Our target was a bacterial AfsR/SARP family transcriptional regulator.

Target sequence: MGRPVGFFERERYRQLRLHALEDMCARRRDQSRYADALRLGLLAVQSEPLRETAHRQVMQVHLAEGNAGEALRQYDGFRRLLQAELGLPPSSAMRSLVDDVRHSGP

Starting binder: MNEELYKIITGLNGDLDGDEKKIKKFKKELLKKFSIDEILEVALYVMDKYIGTDDDKKVEDGADVIYAVLTEN

Folding the sequences together gives this model.
């Protein structure tokens, strides 16, 4: 019977996994492989729903594909969850991204 | 997913052992043939597949490769 890894090793692997997913998402987005990039970004979001960088990756995939509405929807979901769970607003970097989207849209 | 790369990483059998010199050399050899994107995909797959099993060496090798790729671009 195999034994599971300990909590510290599992946390290390979890963090490596999140960083890898975000990096791969960004690389696939830069290659215009949007469906694959989105899949990877959403896996990171699903793994850690309160992780701002994961949501930003998903938003940036949507923006690269021209789907501003989808990017804003992702942002709003994150903003509401972050407020409900931690009582925090998104970072200034995230708000600046949203401002850029709203400036270029109708 | 790249099957050749999968066989290379799963064939390490814990040989990297967290040794930064071995890891750097191995990363350099992989980059001669594979992209960072391909390496991350396979290493992540290996780590996820074997985590929670008794094959600790494969998990560690996958993690070592991910760490190397993410820290020295």
């Amino acid at each position: 019977m195999g034994r599971p890894v300990g909590f510290f090793e599992r946390e290390r692997y979890r963090q490596l996994r999140l960083h890898a997913l975000e990096d791969m998402c960004a690389r696939r987005r830069d290659q215009s492989r949007y469906a694959d990039a989105l899949r990877l970004g959403l896996l990171a979001v699903q793994s850690e729903p309160l992780r701002e960088t994961a949501h930003r990756q998903v938003m940036q995939v949507h923006l690269a594909e021209g789907n501003a509405g989808e990017a804003l929807r992702q942002y709003d979901g994150f903003r509401r969850l972050l407020q409900a769970e931690l009582g925090l607003p998104p970072s200034s970097a995230m708000r600046s991204l949203v401002d850029d989207v709203r400036h270029s849209g109708p | 997913m790249n099957e050749e790369l999968y066989k290379i990483i799963t064939g390490l059998n814990g040989d990297l052992d967290g040794d930064e010199k071995k890891i750097k050399k191995f990363k350099k050899e992989l980059l001669k043939k594979f992209s960072i994107d391909e390496i991350l995909e396979v290493a992540l797959y290996v780590m996820d597949k074997y985590i929670g099993t008794d094959d600790d060496k494969k998990v560690e090798d996958g993690a070592d490769v991910i760490y190397a790729v993410l820290t020295e671009n």

Every structure and binding outcome here was computed rather than measured.

## Mutant 1: Y67M

We began with Y67M, in the binder's fourth helix, and it was a predicted loss. Tyrosine had only grazed the target's Leu16, whereas methionine settled against it. Elsewhere, new contacts appeared, including a salt bridge from binder Glu60 to target Arg12, while binder Leu40 left target Asp23. These mixed changes did not explain the loss, and the starting design remained our baseline.

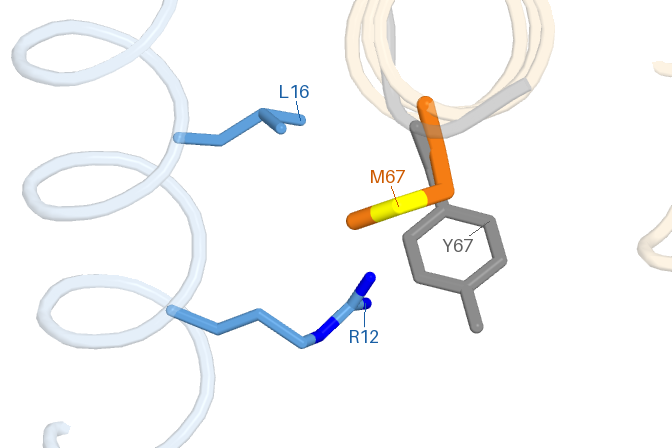
Y67M beside target Arg12 and Leu16, with the old side chain gray, the new one orange and target residues blue. Here and below, any dashes link polar atoms that lie close in one sampled model; only those that persist from model to model count as bonds in the text.

## Mutant 2: D37E and E41Y

Next, D37E and E41Y together, in helix 3, made a far poorer predicted binder. The binder's Asp37 had formed salt bridges with target Arg28 and Arg33, while its Glu41 had paired with Arg28 and rested against target Met24. The mutant could not be placed reliably, and this pair alone could not tell us which edit mattered.

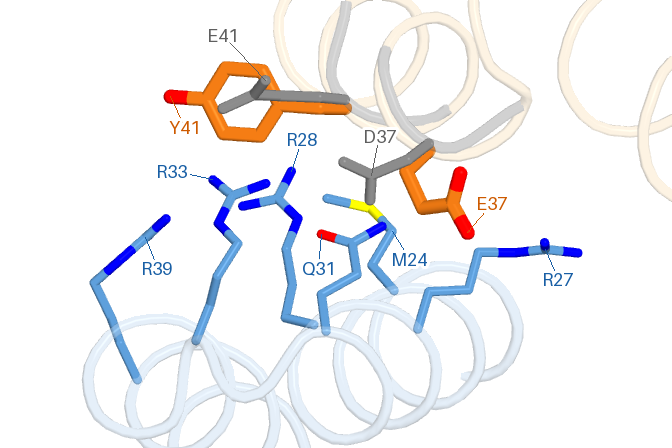
D37E and E41Y laid onto the baseline pose, near target Met24, Arg28 and Arg33.

## Mutant 3: E41K

E41K was predicted to destabilize the complex severely. No trustworthy binding arrangement emerged. The edit put a positive charge where glutamate had paired with the target's Arg28, so it plausibly turned attraction into repulsion.

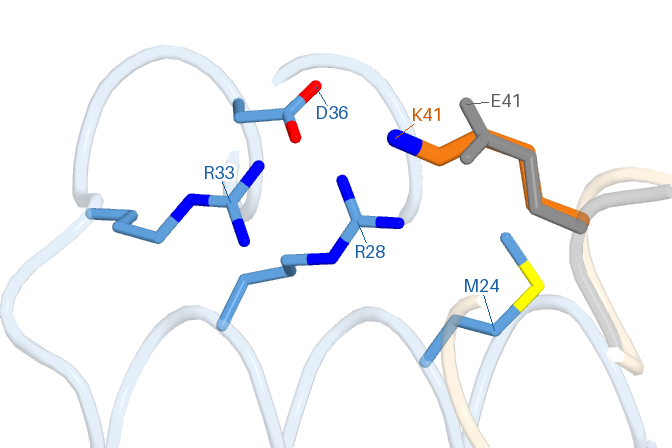
E41K superimposed on the baseline pose, with target Met24, Arg28, Arg33 and Asp36.

## Mutant 4: E41Y

What about E41Y by itself? Predicted affinity was far lower, and the binder's placement was again uncertain. So this edit was damaging even without D37E. Since neutral tyrosine and positive lysine both fared badly, the likely common cause was losing the acidic partner for target Arg28.

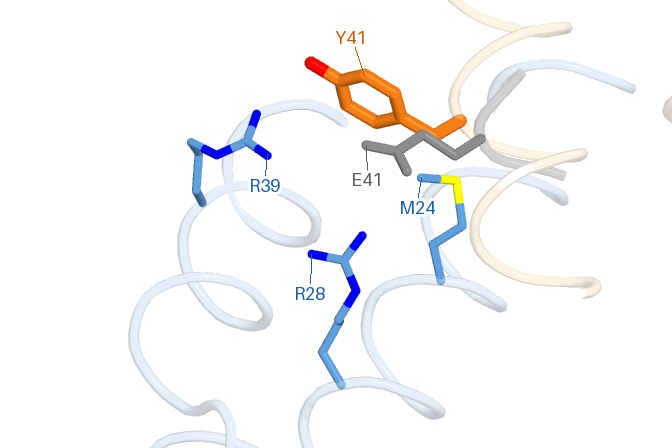
E41Y with target Met24, Arg28 and Arg39.

## Mutant 5: I36V and L70E

Pairing I36V in helix 3 with L70E in helix 4 brought a large predicted loss. Binder Ile36 had leaned on target Arg27, and binder Leu70 on target His19 and Asp23. Valine offered less reach, and glutamate may have been repelled by Asp23, but we had neither a dependable pose nor separate edits to test those ideas.

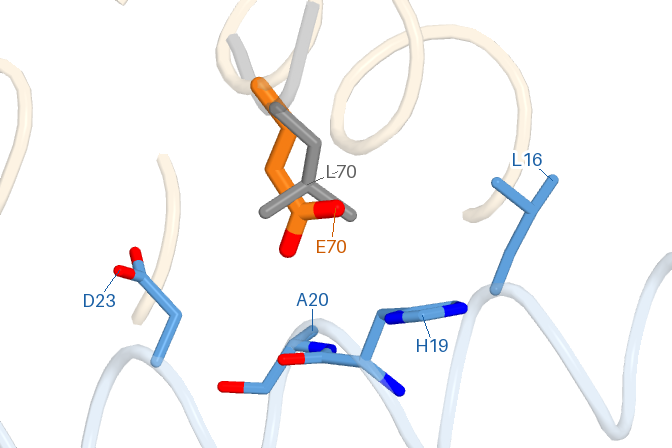
L70E among target Leu16, His19, Ala20 and Asp23.

## Mutant 6: G18S and I51V

Two loop edits, G18S and I51V, were together predicted to be advantageous. The binder's Gly18 had made no lasting contact, and serine just brushed target Arg12. Its Ile51 had lain against target Tyr13, a contact the shorter valine did not sustain. The contacts offered no clear explanation, and neither edit could take the credit alone. Both went forward into the new baseline.

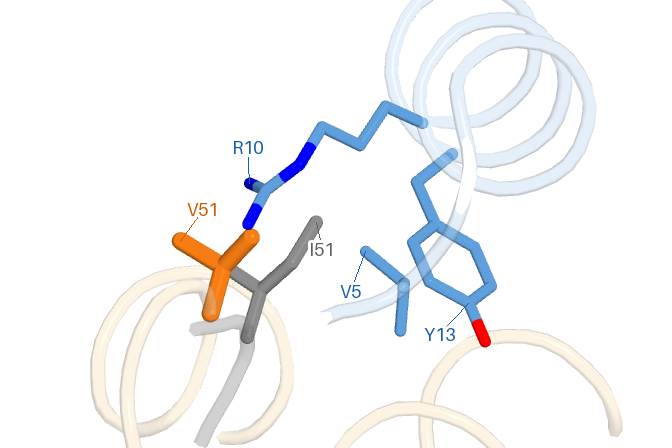
I51V near target Val5, Arg10 and Tyr13.

## Mutant 7: V59M

With V59M, in helix 4, predicted affinity was lower. Valine had sat against the target's Tyr13, while methionine found no steady partner. A compact, branched side chain may have fitted beside that ring better than a long, flexible one.

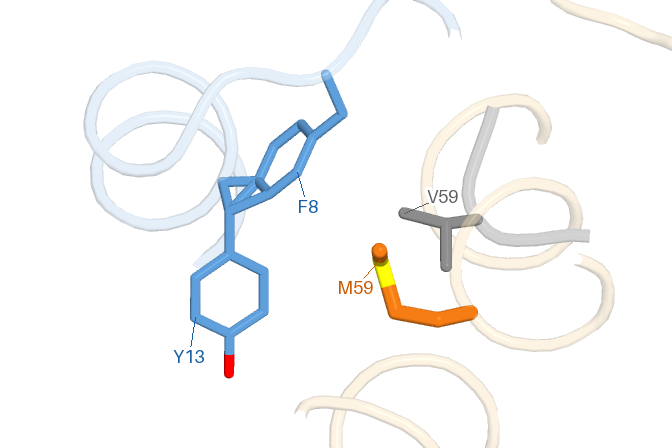
V59M alongside target Phe8 and Tyr13.

## Mutant 8: S18F

S18F revisited the newly installed loop serine and gave a poorer predicted binder. Where serine had skimmed target Arg12, phenylalanine pressed against Arg12, Tyr13 and Leu16, and binder Ile66 also reached target Ala20. But the binder's Asp37 and Asp64 lost their salt bridges to target Arg33 and Arg12, respectively, and its Met47 left target Arg17. Accommodating the ring apparently cost more than it returned, so Ser18 stayed.

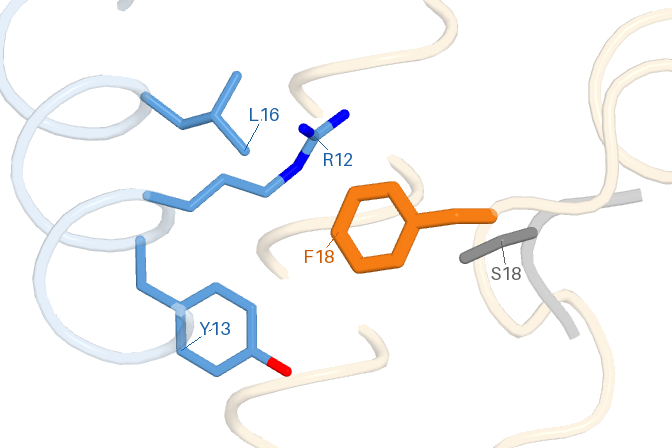
S18F with target Arg12, Tyr13 and Leu16.

## Mutant 9: D64Y and L70H

In helix 4, D64Y combined with L70H was predicted to be highly damaging. Tyrosine removed the charge that had paired with target Arg12, and histidine put a polar ring where leucine had met target His19 and Asp23. Either could have been responsible, and the mutant's position was too uncertain to show new contacts.

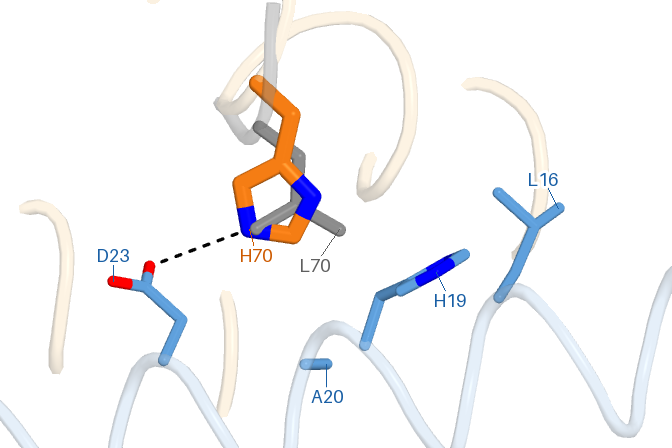
L70H near target Leu16, His19, Ala20 and Asp23.

## Mutant 10: M47W

Back in helix 3, M47W sent predicted affinity sharply lower. Methionine had nestled against the target's Tyr13 and Arg17. With tryptophan, no convincing complex emerged, perhaps because its broad, rigid rings could not fit a space that suited a flexible chain.

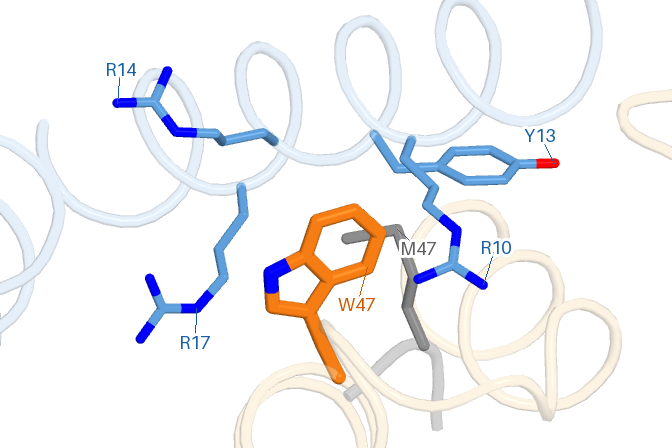
M47W among target Arg10, Tyr13, Arg14 and Arg17.

## Mutant 11: L40E

L40E, on the same helix, was a large predicted loss. Leucine had covered target Asp23 and Met24. The mutant had no reliable pose, but partly burying a negative charge beside an aspartate would probably have been costly.

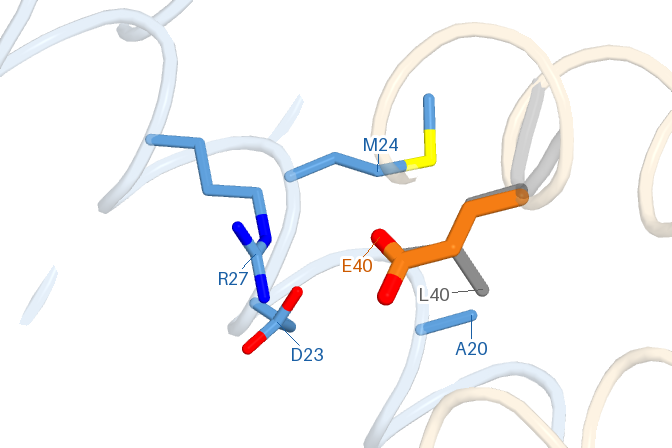
L40E overlaid on the baseline pose, by target Ala20, Asp23, Met24 and Arg27.

## Mutant 12: A63L and L70I

A63L and L70I, both in helix 4, were together predicted to destabilize the complex greatly. Binder Ala63 had touched target Tyr13, and binder Leu70 had met target His19 and Asp23. Both replacements were nonpolar, which suggested a problem of shape, either added bulk at 63 or branching nearer the backbone at 70. The mutant's placement was unresolved, and we could not separate the two.

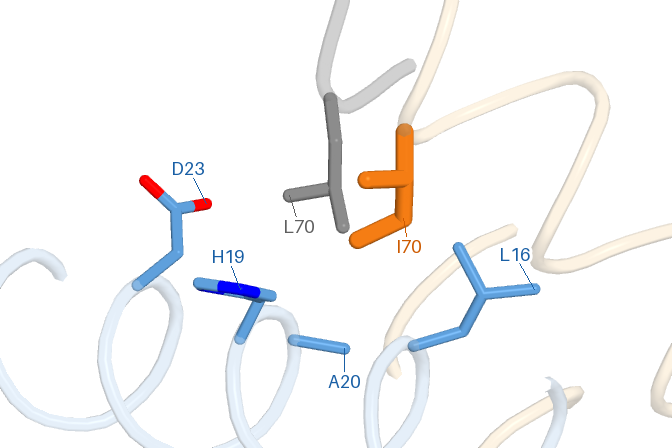
L70I beside target Leu16, His19, Ala20 and Asp23.

## Mutant 13: A63M

Then came A63M, which was predicted to stabilize the complex. Alanine had reached only the target's Tyr13, but methionine spanned Arg12, Tyr13 and Leu16. Around that tyrosine, binder Asp48 gained a hydrogen bond and binder Val51 made contact, while binder Val59 loosened its hold. The binder's Ile66 also met target Ala20.

A long, unbranched side chain probably filled space that alanine had left empty, bending to fit its neighbors. A63M joined the baseline.

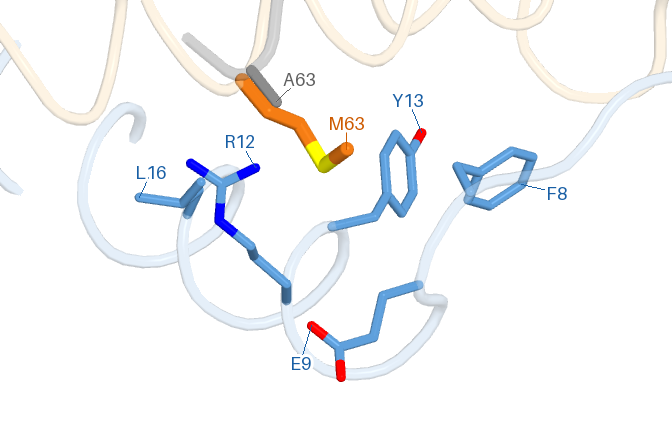
A63M with target Phe8, Glu9, Arg12, Tyr13 and Leu16.

## Mutant 14: I36T

I36T, in helix 3, was predicted to be tolerated, with essentially no change. Isoleucine had rested on the target's Arg27, and threonine hydrogen-bonded to it instead, while binder Leu44 lost touch with target Arg17. Arginine's nonpolar stem and polar tip may have allowed either kind of partner. The baseline kept Ile36.

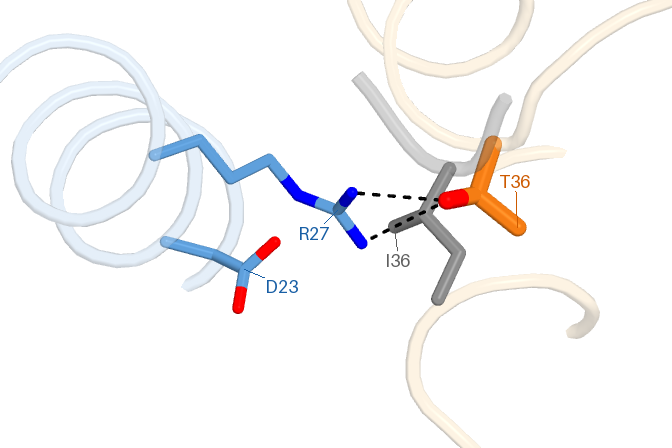
I36T next to target Asp23 and Arg27.

## Mutant 15: E3K and Y67E

E3K in helix 1, with Y67E in helix 4, left predicted affinity about level. Binder position 3 had no stable contact with the target before or after. At 67, tyrosine's glancing contacts gave way to a salt bridge with target Arg12 and closer contact with target Leu16. That promising chemistry brought the pair no net benefit, and neither edit was kept.

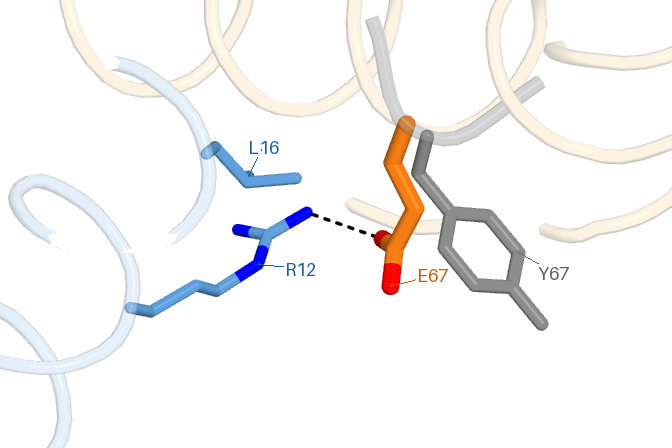
Y67E beside target Arg12 and Leu16.

## Mutant 16: V59Q and T71E

V59Q in helix 4 and T71E in the following loop produced a much poorer predicted binder. Glutamine, like valine in this baseline, only grazed target Tyr13, and neither residue at 71 engaged the target steadily. Target Ala20 merely exchanged binder Ile66 for Leu70. Such small shifts did not account for so large a loss.

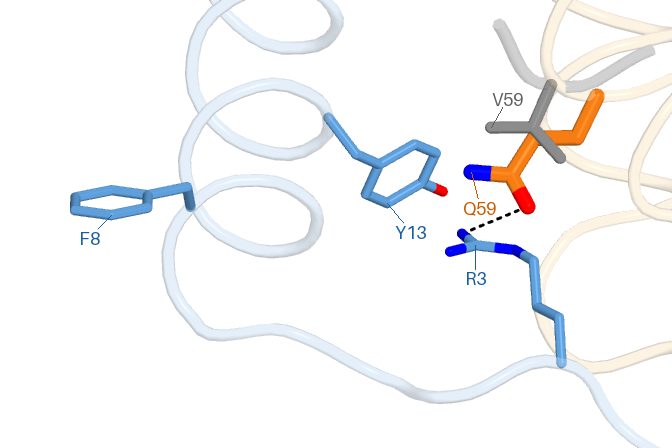
V59Q near target Arg3, Phe8 and Tyr13.

## The resulting design

The best design overall carried G18S, I51V and A63M. It was a far better predicted binder than the start, with a confidently modelled interface.

Final binder: MNEELYKIITGLNGDLDSDEKKIKKFKKELLKKFSIDEILEVALYVMDKYVGTDDDKKVEDGMDVIYAVLTEN

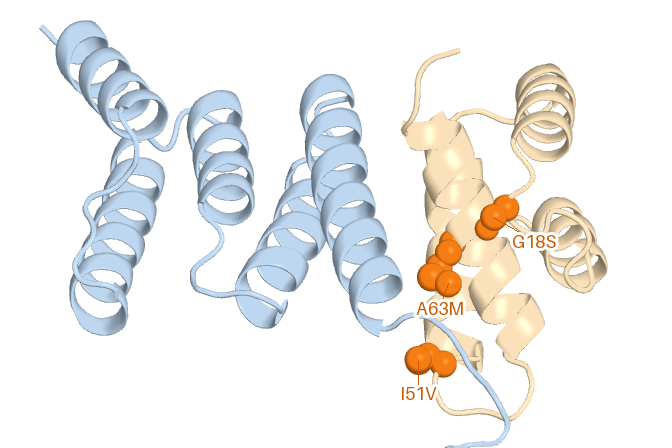
The whole final complex, with the target pale blue, the binder pale orange and the side chains from G18S, I51V and A63M as orange spheres.

So what did this target want? The predictions favored acidic residues on binder helices 3 and 4 facing its arginines: Asp37 for target Arg28 and Arg33, Glu41 for target Arg28, Asp48 for target Arg17, and Asp64 for target Arg12. Of these, only Glu41 was tested in isolation.

They also favored a nonpolar face, made of binder Leu40, Leu44, Met47, Met63, Ile66 and Leu70, along the target's helical stretch from Tyr13 to Met24. Flexible methionine at 63 was the one predicted gain traceable to a single edit. Binder Ser18 and Val51 were favored as a pair, and position 36 accepted isoleucine or threonine.

On the binder, the predictions argued against losing the acid at 41, adding one at 40, putting bulky rings at 18 or 47, and using methionine at 59 or 67. Leu70 looked safest left alone, although it only ever changed alongside another edit. Overall, they favored filling the space near target Tyr13 and Leu16 while keeping the surrounding salt bridges intact.